# Design review: a helical minibinder against a polysaccharide deacetylase

The surface this binder covers is made of loops and short helical stretches, with exposed tyrosine, tryptophan and histidine rings, a glycine-rich loop and a pair of adjacent arginines. It belongs to a polysaccharide deacetylase family protein from Acidimicrobiia.

Target sequence: MYLTFDDGPHPVYTPQVLEVLSRHGARGTFFVIGSLAEQYPGIIQRINAEGHTVANHTWNHEALAGLPQEVFDDTVGRTQELLGARAASCLRPPYGSIDAFTRDWAAHHGLDIALWDVDPADWRRPPAAEIAQHIVDHARDGAVVLLHDGGGDRTQTVLALEAALQPLVASGFRFEPLCR

Starting binder, 73 residues: QDPEARLRRERREFRARHGDYAREAARELGVDPDALDEDEFAIRTLTALAVAYARTGNRVYLELHDELLEIVP

Predicted complex (target, then binder):
Amino acid sequence: MYLTFDDGPHPVYTPQVLEVLSRHGARGTFFVIGSLAEQYPGIIQRINAEGHTVANHTWNHEALAGLPQEVFDDTVGRTQELLGARAASCLRPPYGSIDAFTRDWAAHHGLDIALWDVDPADWRRPPAAEIAQHIVDHARDGAVVLLHDGGGDRTQTVLALEAALQPLVASGFRFEPLCR
Amino acid sequence: QDPEARLRRERREFRARHGDYAREAARELGVDPDALDEDEFAIRTLTALAVAYARTGNRVYLELHDELLEIVP
């Protein structure tokens, strides 16, 4: 399975997610907001050092479809340049918002577009047990799980991650980075 | 208690407090802010605030963007 985390790095929640992943021998992919990655480079370094991947989630969480080309180059291109050699070769468009230009730009720059299969909607802050149950109920080989480690209060996400990983690892699931 | 009702209330309150900045940013992208419901207005406004900050350097747009990010997907 692939655990993915949007909207980080966050100074509180990203370290908490990393600790949960480490306790369970799980690795994931973090789709980071470029402006936050610039502010917290030490967290980006820790993500990579602990065996996870970091990937592009635009500079300030812009929906990409219909953007003027120069705005697109600034938000996606600037984020990719900032991350440099630390970045995996993938892009997750905020809201899943893409158009033909987005696909062509990503292909030209060797970036895969990374969407998701399992969306527990953790950003809505439901009870942690509901988030965890949704992940467990939809668990399968190759499932891409959308979670968030930034963009708001992620207390429920951190609790749900712990609650879901325990039975899934015990059942023999492994968690590898989505992107290289 | 109801996450959907809470989020709709928070978006409505954001629009009431900061709608002038949000409308100004939306015009720069050619978005009609009055054609959108409360939830769609919040989502489109986040992108508009990010673009307005990038174009002007006015940190008020960044501060509003960061507040709004907490209540959209």
């Amino acid at each position: 399975m692939y655990l993915t985390f949007d909207d980080g790095p966050h100074p509180v929640y990203t370290p908490q997610v990393l600790e949960v992943l480490s306790r369970h021998g799980a690795r994931g992919t973090f789709f980071v907001i470029g402006s936050l990655a610039e502010q917290y480079p030490g967290i980006i370094q820790r993500i990579n050092a602990e065996g996870h991947t970091v990937a592009n989630h635009t500079w300030n969480h812009e929906a990409l479809a219909g953007l003027p080309q120069e705005v697109f180059d600034d938000t996606v291109g600037r984020t990719q340049e900032l991350l440099g050699a630390r970045a995996a070769s993938c892009l997750r468009p905020p809201y899943g918002s893409i158009d033909a230009f987005t696909r062509d730009w990503a292909a030209h720059h060797g970036l895969d577009i990374a969407l998701w299969d399992v969306d527990p909607a953790d950003w809505r802050r439901p009870p942690a047990a509901e988030i965890a149950q949704h992940i467990v109920d939809h668990a399968r080989d190759g499932a891409v799980v959308l979670l968030h480690d930034g963009g708001g209060d992620r207390t429920q996400t951190v609790l749900a991650l712990e609650a879901a990983l325990q039975p899934l690892v015990a059942s023999g699931f492994r968690f590898e980075p989505l992107c290289r | 208690q109801d996450p959907e009702a809470r989020l709709r209330r928070e978006r409505r309150e954001f629009r009431a407090r900061h709608g002038d900045y949000a409308r100004e940013a939306a015009r720069e992208l050619g978005v009609d802010p009055d054609a959108l419901d409360e939830d769609e207005f919040a989502i489109r406004t986040l992108t508009a605030l990010a673009v307005a900050y990038a174009r002007t350097g006015n940190r008020v747009y960044l501060e509003l963007h960061d507040e709004l990010l907490e209540i959209v997907p």

The binder's first helix lies by target Trp123, Arg124 and Arg125. Its second helix meets target His61 to Ala63, Val71 and Tyr95. Its third helix reaches target Asn60, His61, Gly151 and Gly152, and its tail ends against target Tyr95 and Trp123.

All structures and outcomes here are computational predictions, assessed at the interface, and none is measured. Each design is made from and compared with the baseline, the best design up to that point.

## 1. Val51→Ile and Pro73→Leu

This pair of binder mutations is computed to be unfavorable. In the baseline, Val51 on helix 2 rests against target Val71, and the terminal Pro73 lies against target Tyr95 and Trp123. Both replacements are hydrophobic but larger, so crowding is possible. However, the variant cannot be placed reliably on the target, and neither mutation can be singled out. Both are dropped.

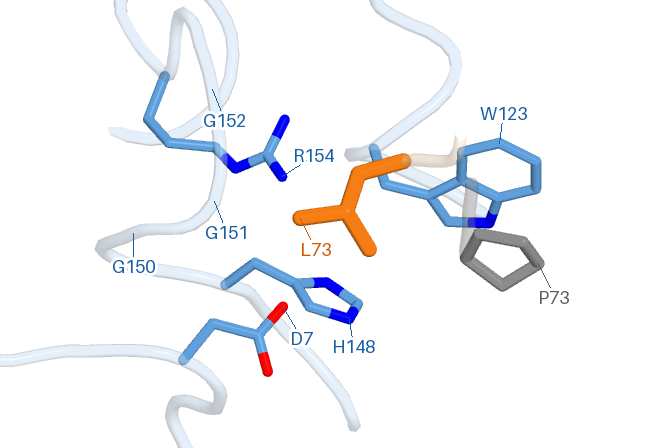
Pro73→Leu is overlaid on the earlier pose near target Trp123, His148 and Gly151, with the old side chain gray, the new one orange and target residues blue. Here and below, any dashes link polar atoms that lie close in one sampled model; a bond that most other predictions lack is treated as absent in the text.

## 2. Thr47→Ser

Predicted affinity is lower with Thr47→Ser in binder helix 2. The threonine sits against target Glu62 and hydrogen-bonds to the backbone of target Ala63. Serine keeps the hydroxyl but lacks the methyl group, which may supply packing and orient that bond. The variant yields no dependable pose to confirm this, and threonine stays.

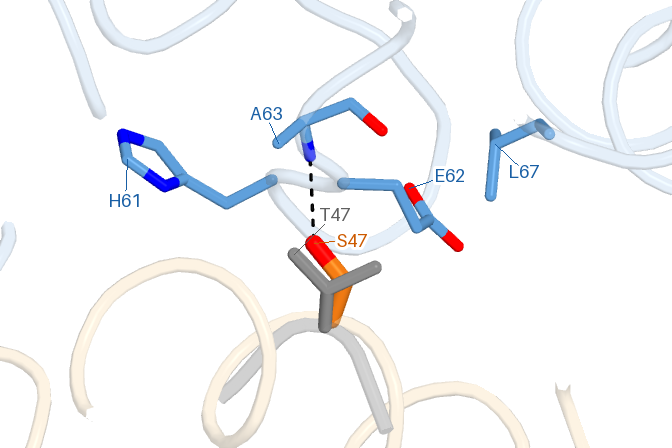
Thr47→Ser is shown with target His61, Glu62, Ala63 and Leu67.

## 3. Glu10→Phe

Glu10→Phe, in binder helix 1, comes out behind in the prediction. The glutamate only grazes target Arg125, and the variant's placement is uncertain, so contacts explain little. An acid may simply suit this positively charged edge better than a bulky nonpolar ring. The baseline is unchanged.

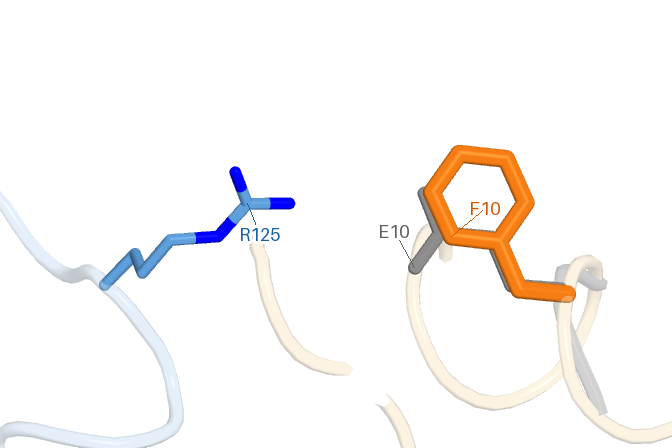
Glu10→Phe is overlaid on the earlier pose beside target Arg125.

## 4. Pro73→Glu

Computed binding goes down when the binder carries Pro73→Glu. Proline offers target Tyr95 and Trp123 a rigid ring of the kind that stacks well on aromatic faces, whereas glutamate is flexible and charged. No reliable pose emerges, and proline is retained. Together with design 1, this suggests that its compact shape matters, although only this design tests the position alone.

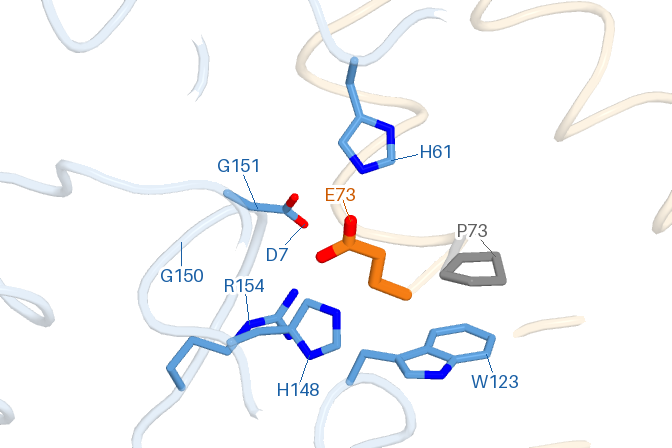
Pro73→Glu is overlaid on the earlier pose among target Asp7, His61, Trp123 and Arg154.

## 5. Ala26→Leu and Leu69→Phe

With Ala26→Leu and Leu69→Phe, the modelled interface improves greatly. Binder Leu69, on helix 3, contacts target His61 and Gly151. Phenylalanine keeps those contacts and also reaches target Asp7. Its longer, flat ring plausibly fills the space between these loops better, since it can lie against a histidine ring or the exposed backbone of a glycine.

Binder position 26, on helix 1, has no lasting target contact before or after. Phe69 is therefore the likelier cause, but a contribution from Leu26 within the binder cannot be excluded. Both mutations enter the baseline.

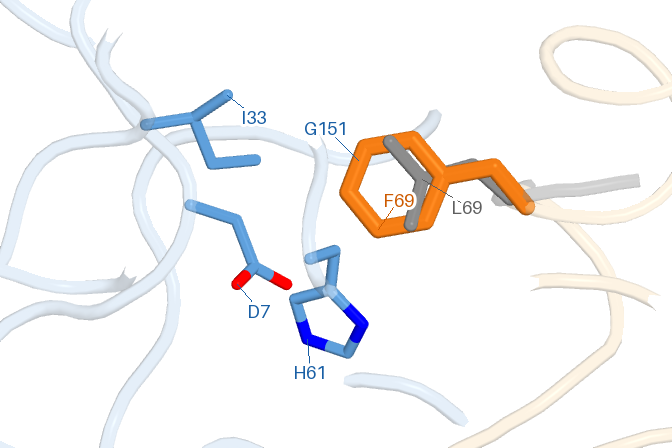
Leu69→Phe is shown with target Asp7, Ile33, His61 and Gly151.

## 6. Ala50→Gly and Tyr53→Ala

Combining Ala50→Gly and Tyr53→Ala in binder helix 2 lowers predicted affinity. Ala50 leans on target Glu62, while glycine instead makes a backbone hydrogen bond to target Asn60. Position 53 makes no consistent target contact in either form, and binder Val72 gains contact with target Tyr95. Lost packing, glycine's tendency to loosen helices or a structural role for Tyr53 might outweigh the new contacts. Neither mutation is kept.

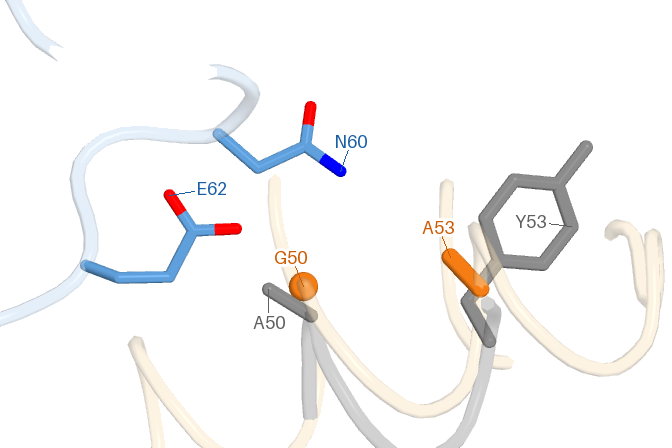
Ala50→Gly and Tyr53→Ala appear with target Asn60 and Glu62.

## 7. Val72→Tyr

Val72→Tyr, in the binder's tail, is computed to be strongly unfavorable. Valine only brushes target Tyr95 and Trp123, and tyrosine settles against both. However, binder Pro73 trades target Tyr95 for Gly151, binder Pro3 loses target Arg124, and binder Glu70 loses target Gly152. Binder Arg11 also comes close to the like-charged target Arg124. The large ring seems to win its contacts by disturbing the wider interface, and it is discarded.

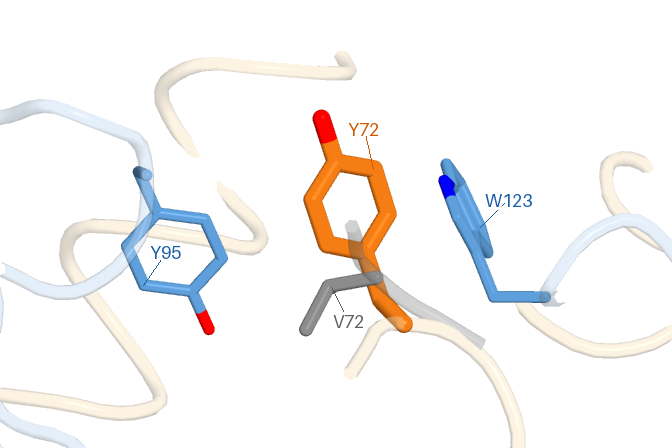
Val72→Tyr is shown beside target Tyr95 and Trp123.

## 8. Arg59→Glu

Predicted affinity is about the same after Arg59→Glu. Neither side chain at this position in binder helix 3 holds a contact with the target, which probably explains why even a charge reversal is tolerated. The baseline keeps arginine.

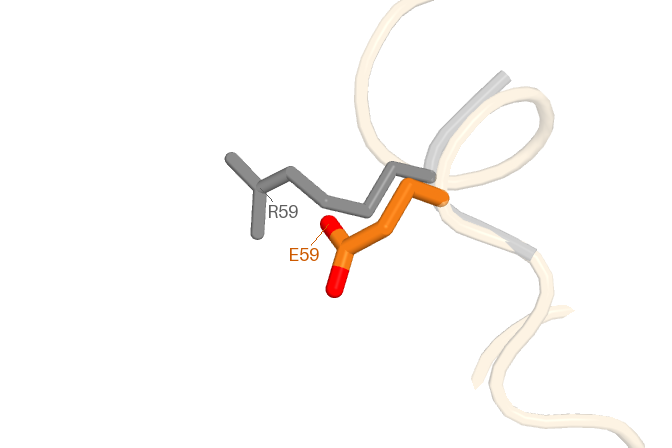
Arg59→Glu is shown with no target residue near enough to draw.

## 9. Arg11→Tyr and Ala50→Thr

The modelled interface deteriorates sharply with Arg11→Tyr and Ala50→Thr. Binder Arg11, on helix 1, has only glancing contact with target Trp123, while binder Ala50 sits directly against target Glu62. A branched threonine might crowd that spot, which together with design 6 would suggest that alanine is a good size. But both tests include a second mutation, and this variant has no trustworthy pose. The pair is set aside.

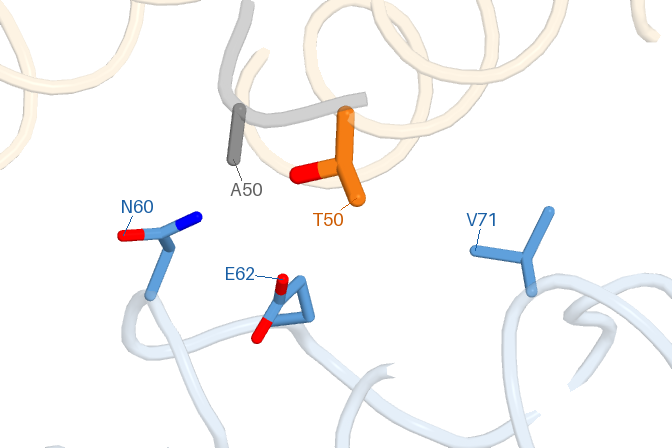
Ala50→Thr is shown with target Asn60, Glu62 and Val71.

## 10. Leu29→Arg

Leu29→Arg comes out far behind in the prediction. In the baseline, this leucine on binder helix 1 makes nonpolar contact with target Pro68. Arginine may be costly because it brings a charge to a spot suited to hydrocarbon, though the variant's position is too uncertain to show this. Leucine remains.

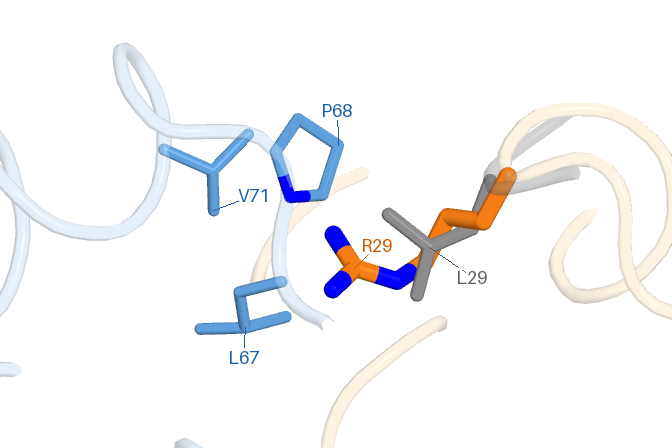
Leu29→Arg is overlaid on the earlier pose near target Leu67, Pro68 and Val71.

## 11. Arg11→Leu and Ile71→Tyr

Computed binding holds roughly level with the binder mutations Arg11→Leu and Ile71→Tyr. Position 11 gives up its faint contact with target Trp123, and position 71, on helix 3, merely skims that tryptophan with either side chain. Binder Val72 gains contact with target Tyr95, to no net benefit. Both mutated sites look peripheral, although opposing effects could cancel. Neither mutation is carried forward.

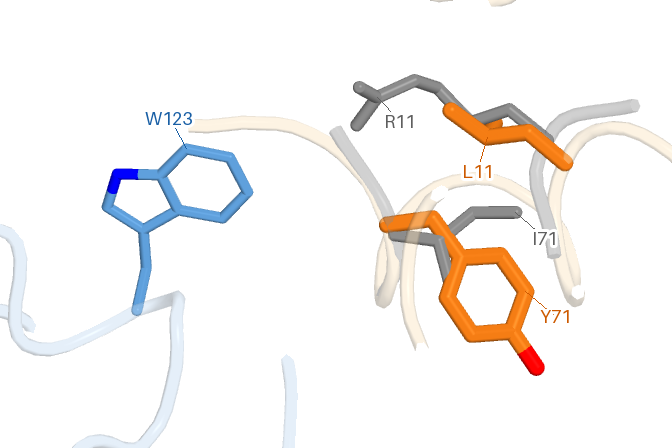
Ile71→Tyr and Arg11→Leu appear with target Trp123.

## 12. Ile43→Leu

Predicted affinity is much lower with Ile43→Leu in binder helix 2. Both side chains lie against target Tyr95, so the contacts do not explain the loss. The two are equal in size and differ in where they branch, which suggests that exact shape matters here beyond hydrophobicity. Isoleucine stays.

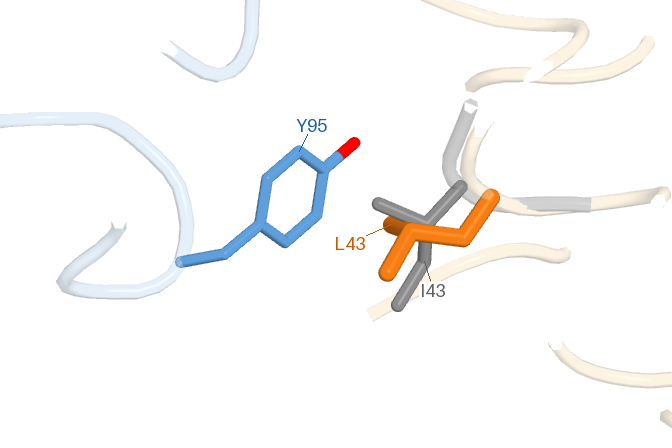
Ile43→Leu is shown against target Tyr95.

## 13. Arg6→Glu

Computed binding goes up with Arg6→Glu in binder helix 1. The arginine hydrogen-bonds to the backbone of target Arg124, but holds its positive charge near target Arg125. Glutamate forms no persistent contact, so relief of repulsion is a likelier explanation than any new pairing of its own.

The surroundings also adjust and may contribute. Binder Pro3 shifts from target Arg124 to Arg125, binder Leu7 leaves target Trp123 and Arg124, and binder Glu70 gains a backbone hydrogen bond to target Arg125. Glu6 joins the baseline.

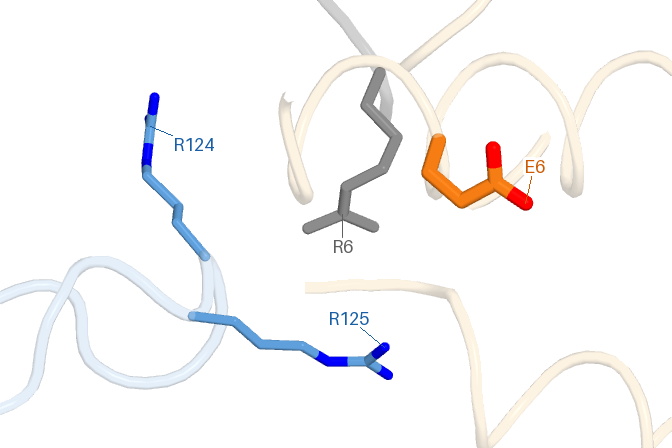
Arg6→Glu is shown with target Arg124 and Arg125.

## 14. Pro3→Ile and Glu70→Leu

Together, the binder mutations Pro3→Ile and Glu70→Leu are computed to be highly unfavorable. Isoleucine preserves proline's contact with target Arg125. Leu70 loses the backbone hydrogen bond to that arginine and only lightly meets target Gly151 and Gly152. Binder Phe69 gains target Ile33, while binder Leu46 loses target His61. Removing an acid near the arginines may shift how the binder sits, but the loss of proline could also matter. Both mutations are dropped.

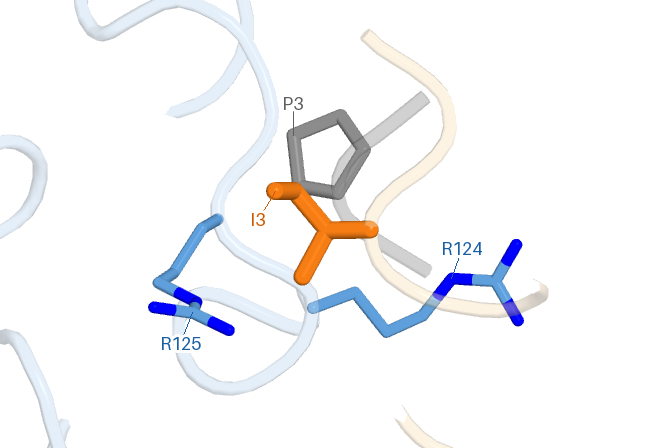
Pro3→Ile is shown beside target Arg124 and Arg125.

## 15. Glu4→Leu

Glu4→Leu, in binder helix 1, comes out about even in the prediction. Glutamate lies along target Arg124 and forms a salt bridge with it. Leucine gives up the bridge but touches both Arg124 and target Trp123, so added nonpolar contact may offset the lost charge pair. The baseline keeps glutamate.

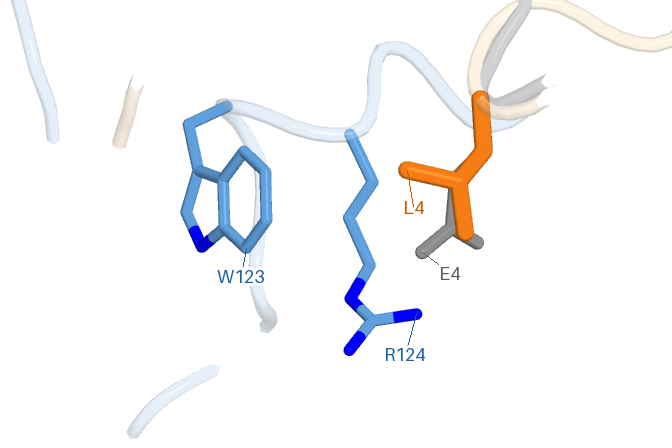
Glu4→Leu is shown with target Trp123 and Arg124.

## The resulting design

The best design overall carries Arg6→Glu, Ala26→Leu and Leu69→Phe. Its predicted affinity is far higher than that of the starting binder, and its interface is modelled with confidence.

Final sequence: QDPEAELRRERREFRARHGDYAREALRELGVDPDALDEDEFAIRTLTALAVAYARTGNRVYLELHDELFEIVP

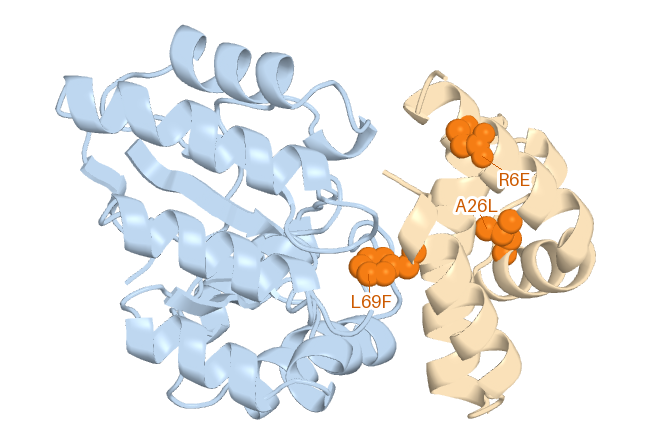
The whole final complex shows the target in pale blue, the binder in pale orange and the side chains that differ from the start as orange spheres.

## What this target wants from a binder

The predictions favor phenylalanine at binder position 69, against target Asp7, His61 and Gly151, with the caveat that it is tested only alongside Leu26. Along helix 2, they favor closely fitted shapes: isoleucine at 43 against target Tyr95, threonine at 47 by target Glu62 and Ala63, and probably alanine at 50. They also prefer leucine over arginine at 29, and a compact tail of Val72 and Pro73 by the target's aromatic rings.

The final model also places binder Leu46 on target His61, binder Val51 on target Val71 and binder His65 on target Asn60, and pairs binder Arg55 with target Glu70. None of these is tested alone.

Near target Arg124 and Arg125, the predictions favor glutamate over arginine at binder position 6 and over phenylalanine at 10, while position 4 accepts glutamate or leucine. They argue against positive charge beside those arginines, added bulk in the tail, and assuming that a conservative swap on the contact face of helix 2 is harmless.